Mutating a nanobody against a Crossiella STAS domain protein

The target is a STAS domain-containing protein from Crossiella, possibly just one domain of it: MNSATPQDHTPTAAGAAPMTVTVVSHPEGVVLTLVGEVDMLTTPDLRKTLKEVLSTEPPVIVLDLTEVDFFGSSGLAALAETHQQAGRTDLRVVTTSAAVLRPLHVTALDRLIGVFPTVTAALEAPV

The starting binder is a nanobody (VHH) of 118 residues: QVQLQESGGGLVQAGGSLRLSCAASGTSFWFTVMGWYRQAPGKERELVAGIFDEVQPVYADSVKSRFTISRDNAKNTVYLQMNSLKPEDTAVYYCAALDFNPGGTAYWGQGTQVTVSS

Predicted complex (target, then binder):
């Protein structure tokens, strides 16, 4: 299933950093690729997209954060919510950046959600 | 100078209940991420239950349906109700308030021992 829903993000008067989400279907699961910053202003679009993808009940969702420059508490909340609602879907995160890894480690969300260095590794890991 | 004070730990028989409290002092701010963590001897610290601002609480699978996290904003206090306790719940329980904004930091309590005897 292909769902291409990159949102056209218009900057607000408050100067919110844009974020894009690209969705690509693979035989193993669905890959969401994020570029930009994940904060209170951009997270609503991410959460909506995650819910839409989760509703298709894929075996795996890979959230590729390789190009994410900032990942704050709202992003952590979105991961926690998706994990809680995942049912049989396995949520996985791709990142090598300290900016993303440290919040995941400090909250211990990395003990609940698999973290991988590449999309290939995340797609090939057993369910 | 935020300080977190846990209380309510102790020795309890398997099947029993305890309620942990975590009072925050030194600030009137709400933290977007607050939670309870535990560390058993020889193991890494793990998330037990977390309150993330805009979502329902998150629980570790091992404590789902037995533990309930709640927050009293008027008292700046977070609680962990622990029911149907098992020996594997034995650990030091830490309260945490986490602020990931630029310049922010994580605050941890000193921990309270929970010991569940069989």
């Amino acid at each position: 299933m292909n769902s291409a829903t990159p949102q056209d993000h218009t900057p607000t008067a408050a100067g919110a950093a844009p974020m894009t989400v690209t969705v690509v279907s693979h035989p193993e699961g669905v890959v969401l690729t994020l570029v930009g910053e994940v904060d209170m202003l951009t997270t609503p679009d991410l959460r909506k997209t995650l819910k839409e993808v989760l509703s298709t009940e894929p075996p795996v969702i890979v959230l590729d954060l390789t190009e994410v420059d900032f990942f704050g508490s709202s992003g952590l909340a979105a991961l926690a919510e998706t994990h809680q609602q995942a049912g049989r879907t396995d949520l996985r995160v791709v990142t090598t950046s300290a900016a993303v890894l440290r919040p995941l480690h400090v909250t211990a969300l990395d003990r609940l959600i698999g973290v991988f260095p590449t999309v290939t590794a995340a797609l090939e890991a057993p369910v | 100078q935020v300080q977190l004070q846990e209380s309510g730990g102790g020795l309890v028989q398997a099947g029993g209940s305890l309620r942990l409290s975590c009072a925050a002092s030194g600030t009137s701010f709400w933290f977007t991420v607050m939670g309870w963590y535990r560390q058993a001897p020889g193991k890494e610290r793990e998330l037990v239950a977390g309150i993330f601002d805009e979502v329902q609480p998150v629980y570790a699978d091992s404590v789902k349906s037995r533990f309930t996290i709640s927050r009293d904003n008027a008292k700046n206090t977070v609680y962990l109700q622990m029911n149907s306790l098992k020996p594997e719940d034995t650990a030091v329980y830490y309260c945490a308030a986490l602020d990931f904004n630029p310049g922010g930091t994580a605050y941890w309590g000193q921990g309270t021992q929970v010991t569940v005897s069989s």

The site to get to know is a mostly helical face of the target. It includes R47, helical residues from S73 to Q84 and from R102 to L112, and the loop residues F70, F71, G72 and A108. Residues are numbered sequentially along each chain, so the nanobody's numbers follow no antibody scheme.

Every structure and binding effect described here is computed, and none has been measured. Each mutant is made from the best design so far, the incumbent, and compared with it. The starting nanobody has no reliable placement on the target, and while that is true of a design, we cannot say what its residues touch.

We begin with V58N, which puts a polar amide in place of a greasy valine in the binder's CDR2 loop. If the binder takes on V58N, its engagement with the target will likely be impaired. The mutant has no dependable pose either, so a loss of useful nonpolar surface is only a guess. The starting design remains the incumbent.

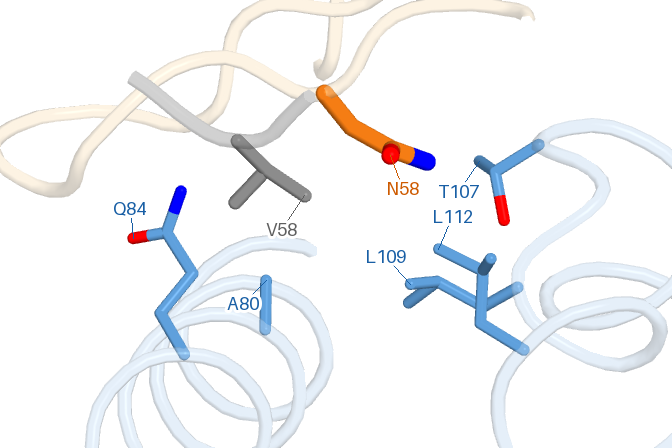
V58N near target A80, Q84, T107, L109 and L112, with the old side chain in gray, the new one in orange and the target's residues in blue. In every panel, a dashed line is a polar contact in that particular model; the text counts only contacts that most of the models share.

E54F, also in CDR2, exchanges a negative charge for an aromatic ring. Here the mutation lowers predicted binding, and it is dropped. No trustworthy contacts explain why, but evidently adding a hydrophobic group does not automatically help.

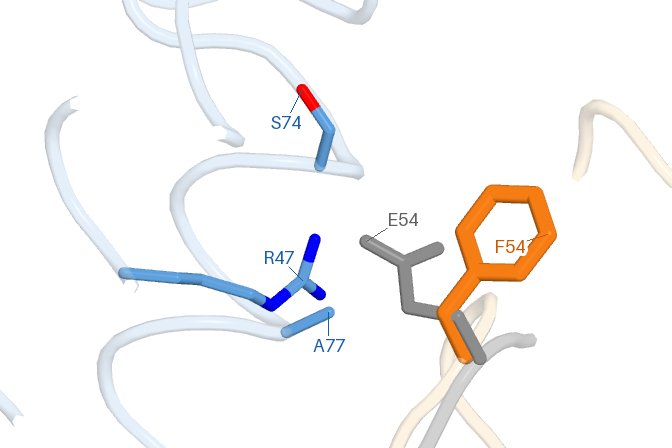
E54F with target R47, S74 and A77.

Next door, V55S replaces a valine with a small hydroxyl-bearing side chain. The V55S variant's predicted grip on the target is about as tight as before, and its placement stays uncertain. Valine seems dispensable here for now, though a tie does not displace the incumbent.

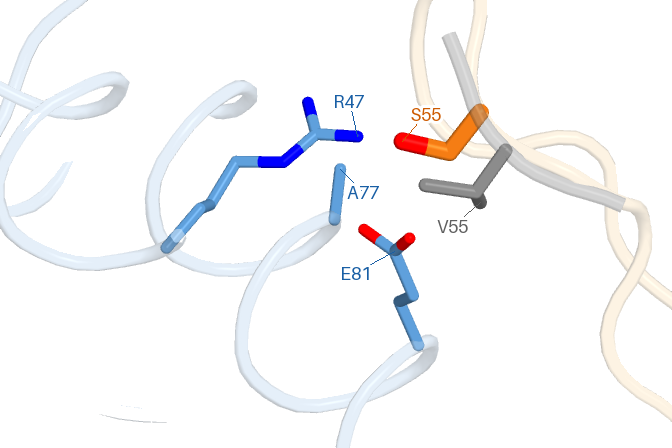
V55S with target R47, A77 and E81.

E54Y trades the CDR2 glutamate for tyrosine. When it is applied, contact with the target should persist essentially unchanged, so the incumbent stays. Tyrosine removes the charge just as phenylalanine did, so the charge alone cannot account for both results. Its hydroxyl may make the ring easier to tolerate, but there is no firm pose in which to check.

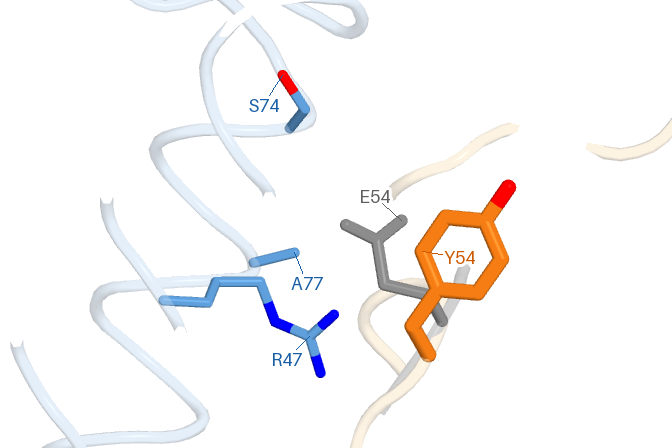
E54Y with target R47, S74 and A77.

V58A trims the binder's valine 58 to a methyl group. With this mutation, engagement will likely be impaired, and it is not kept. The pose is still unresolved. Since alanine adds no polarity, the loss it shares with asparagine may come from giving up valine's branched hydrocarbon.

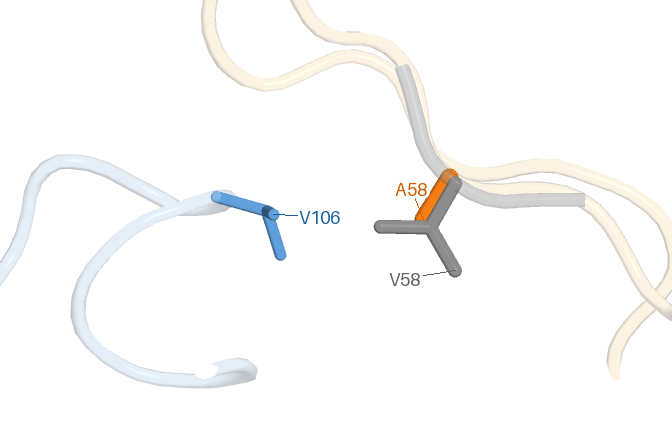
V58A near target V106, with the old binder laid onto the new pose.

V55M and V58S come together, swapping one CDR2 valine for a long, flexible methionine and the other for serine. Here the pair lowers predicted binding and is set aside. With simultaneous changes and no credible placement, this mutant cannot tell us which is responsible.

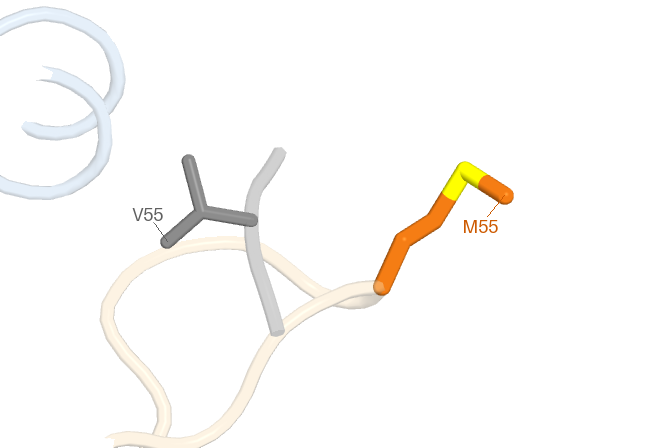
V55M, with the old binder laid onto the new pose and no target residue close enough to draw.

In CDR3, F100I replaces a flat ring with a branched aliphatic side chain, while A106M lengthens the binder's alanine 106. This variant's modelled grip is no tighter or looser to speak of, and it finds no settled pose. Both mutations could be neutral, or their effects could cancel. Neither enters the incumbent.

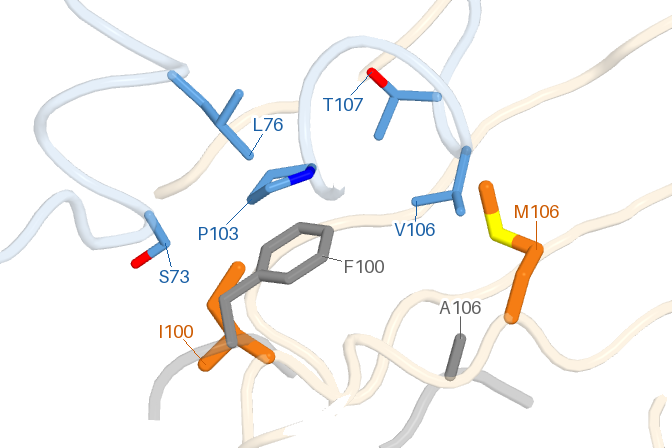
F100I and A106M with target S73, L76, P103, V106 and T107.

F100Y keeps the CDR3 ring and adds a hydroxyl at its tip. When it is applied, contact with the target should weaken, so phenylalanine stays. A hydroxyl is costly to bury without a hydrogen-bonding partner, which is one possible reason, although the uncertain pose offers no evidence for it.

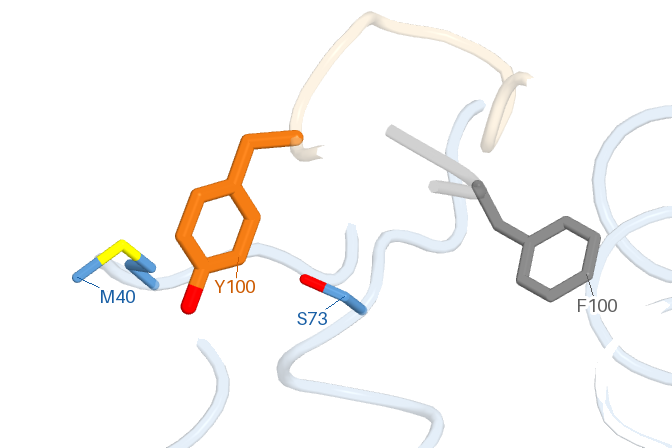
F100Y near target M40 and S73, with the old binder laid onto the new pose.

V58S now appears on its own. If the binder takes it on, engagement will likely be impaired, again without a reliable pose, and the incumbent holds. Serine here could therefore be enough to explain the loss in the V55M and V58S pair. Asparagine, alanine and serine all fall short of valine, suggesting that position 58 needs some nonpolar bulk.

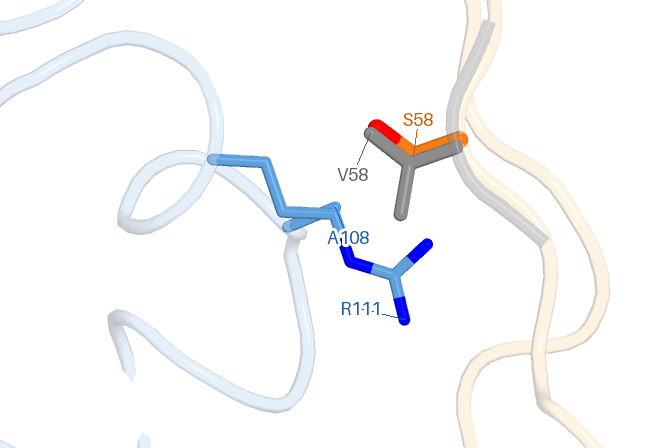
V58S near target A108 and R111, with the old binder laid onto the new pose.

V55T introduces a hydroxyl in CDR2, and its companion L98R replaces a CDR3 leucine with a long, positively charged side chain. Here the two mutations lower predicted binding, and both are discarded. Arginine is the more drastic change, but neither is isolated and the binder remains unplaced, so blame cannot be assigned.

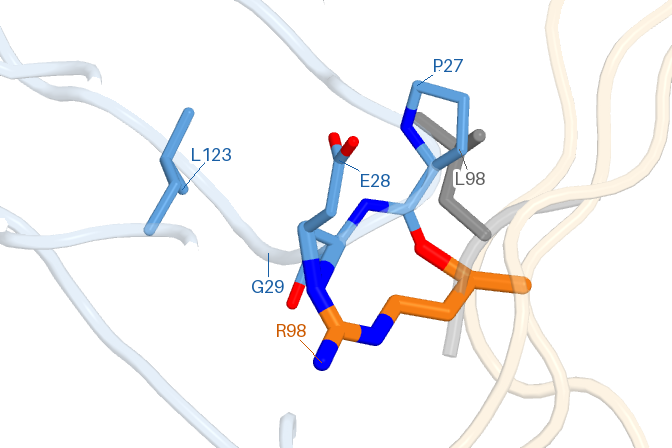
L98R near target P27, E28, G29 and L123, with the old binder laid onto the new pose.

F52K turns an aromatic CDR2 residue into a flexible, charged lysine. The F52K variant's predicted grip is looser than before, and it is passed over. The ring may provide packing that lysine cannot, though neither version is docked well enough to show it.

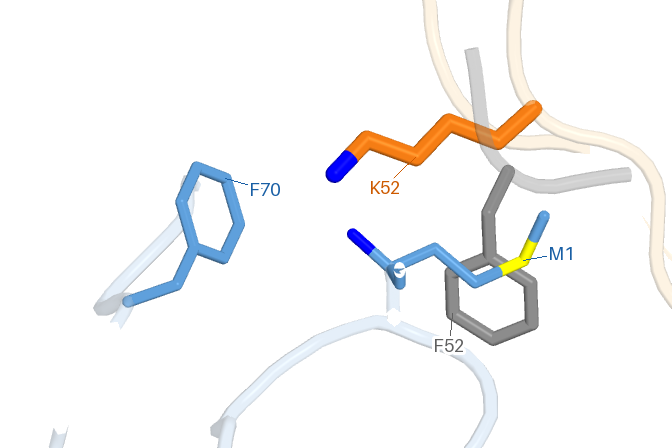
F52K near target M1 and F70, with the old binder laid onto the new pose.

V33S makes a CDR1 valine smaller and more polar. When it is applied, contact with the target should weaken, leaving the starting design as the incumbent. Lacking a firm pose, we cannot tell whether the valine matters for meeting the target or for supporting the binder's own loops.

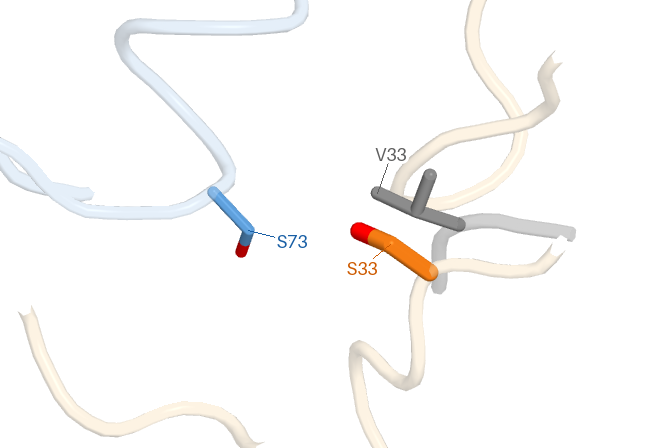
V33S with target S73.

G104P replaces a CDR3 glycine, the most flexible residue, with proline, the most constrained. If the binder takes on G104P, its engagement will likely be enhanced. The model now settles into a credible pose, with the proline resting against target R102 and P103. Its ring offers a small nonpolar surface, and it may also stiffen the loop so that less freedom is lost on binding. G104P is carried forward in a new incumbent, whose contacts we can read.

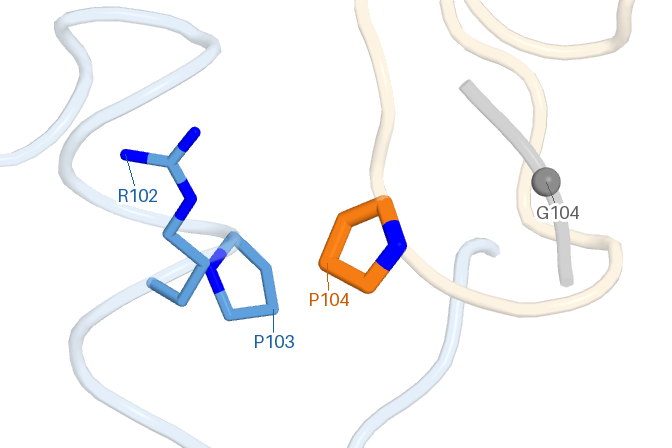
G104P near target R102 and P103, with the old binder laid onto the new pose.

Y59Q changes a CDR2 tyrosine that has no consistent contact with the target. Here the mutation keeps predicted binding roughly steady. The glutamine does form a hydrogen bond to target Q84, but such a bond may only replace those that both groups already make with water. A new contact need not be a net gain, and the incumbent keeps its tyrosine.

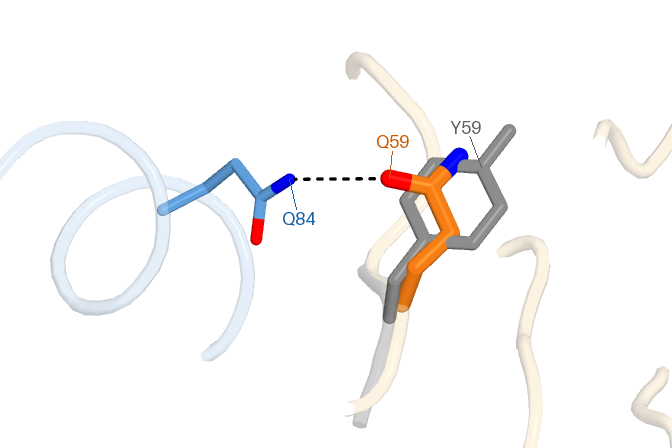
Y59Q with target Q84.

L98F enlarges a CDR3 leucine that lies against target V106 and T107. The L98F variant's predicted grip is far tighter than before. Phenylalanine meets those same residues, and its broad, rigid ring probably covers them more fully.

The effects also reach beyond position 98. The binder's framework L47 gains contact with target A108 and L112, and its V58 reaches L112 too. Meanwhile binder T32 loses a hydrogen bond to target S73, and binder F100 parts from target G72. Some of the benefit may thus come from seating the whole nanobody better on this nonpolar patch. L98F joins G104P in the incumbent.

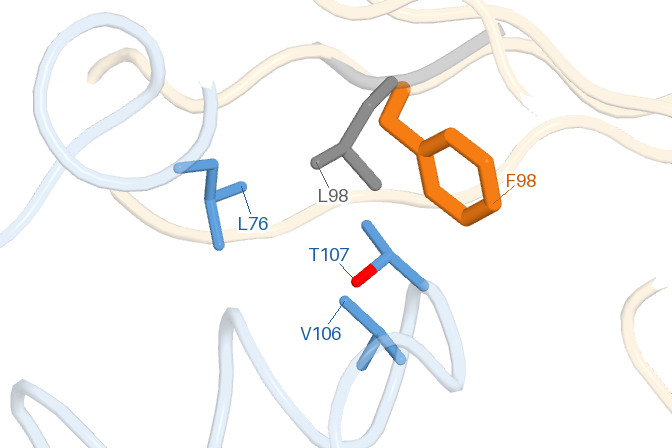
L98F with target L76, V106 and T107.

V55G and F100I are made together. In the incumbent, the CDR2 valine leans on target A77 and E81, and the CDR3 phenylalanine on target S73, L76 and P103. When both mutations are applied, contact with the target should strengthen. Glycine 55 makes no lasting contact, while isoleucine 100 keeps the ring's partners and adds G72.

The pose also shifts. Binder V58 gains target L109, and binder N101 gains target F70. Binder F52 leaves target T107 and L109, and the backbone of binder P57 gives up a hydrogen bond to target Q84. Smaller side chains may let the loops settle more comfortably, but neither mutation can take the credit alone. The earlier tie involving F100I had a different companion and background, so it does not decide the matter. Both mutations pass into the incumbent.

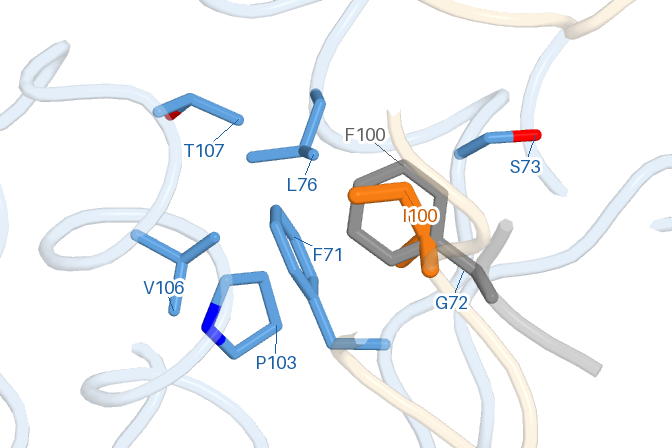
F100I with target F71, G72, S73, L76, P103, V106 and T107.

V33D places a negative charge in CDR1, where the valine only grazes target S73 and T107. If the binder takes on V33D, its engagement will likely be severely impaired. The model no longer finds a reliable pose, and the mutation is rejected. Such light contacts do not explain so large a loss by themselves. Serine also fared worse here, so a reasonable inference is that this position is sheltered and suits a nonpolar residue, with a charge especially costly to strip of water.

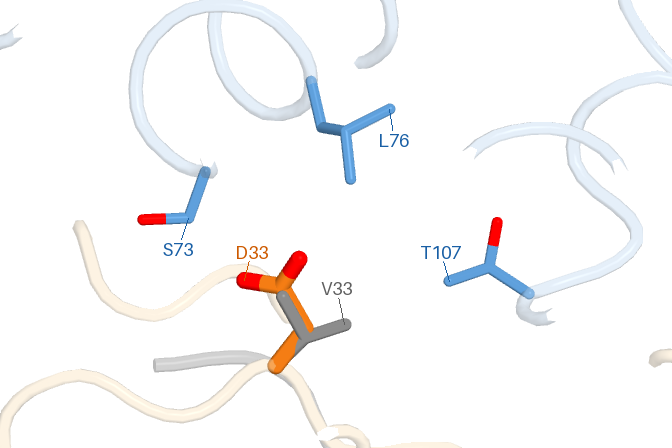
V33D near target S73, L76 and T107, with the variant laid onto the earlier design's pose.

N101D converts the CDR3 asparagine that rests on target F70 into its similarly shaped, charged counterpart. Here the mutation keeps predicted binding about steady. The aspartate just brushes target F70, G72 and S73, while binder T32 gains packing against S73 and binder I100 loses it against P103. These small exchanges may balance, and the position is perhaps exposed enough to keep a charge hydrated. The incumbent is unchanged.

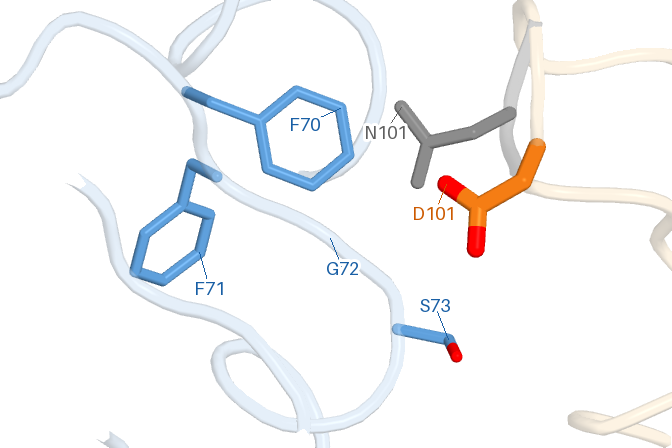
N101D with target F70, F71, G72 and S73.

The best design overall carries V55G, L98F, F100I and G104P. It is predicted to bind far better than the starting nanobody, and its interface is modelled with confidence.

Its sequence is: QVQLQESGGGLVQAGGSLRLSCAASGTSFWFTVMGWYRQAPGKERELVAGIFDEGQPVYADSVKSRFTISRDNAKNTVYLQMNSLKPEDTAVYYCAAFDINPGPTAYWGQGTQVTVSS

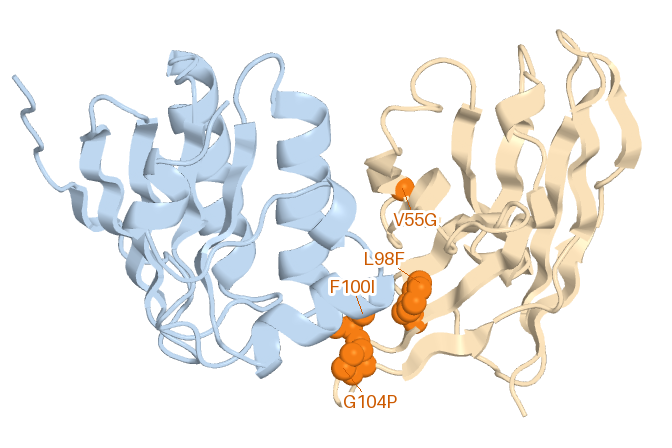
The whole final complex, with the target in pale blue, the binder in pale orange and the side chains that differ from the start as orange spheres.

What the predictions favor for this target is close nonpolar packing across its helical face. In CDR3, that means an aromatic F98 against target V106 and T107, and a rigid P104 against target R102, P103 and V106. These are the mutations with individual evidence of benefit. A branched I100 over target G72, S73, L76 and P103 is favored together with glycine at binder position 55. Beside it, binder N101 meets target F70 and tolerates a change to aspartate.

CDR2 and the framework extend the hydrophobic surface. Binder F52 covers target L76, A77 and A80, binder V58 meets target A80, Q84 and L109, and binder L47 lies on target A108 and L112. Hydrogen bonds accompany this packing in the final model, from binder T32 to target S73, from binder Y37 to the backbone of target T107, and from the backbone of binder Y59 to target Q84. Positions 32, 37 and 47 are never mutated, so their roles rest on the model's geometry alone.

The predictions argue most strongly against aspartate at binder position 33. They also disfavor serine there, small or polar replacements for V58, lysine at 52, phenylalanine at 54 and tyrosine at 100, though these lessons come from designs without a reliable pose. They favor keeping the nonpolar residues that face the target and refining their size and shape, and they show no clear reward for adding a side-chain hydrogen bond at position 59.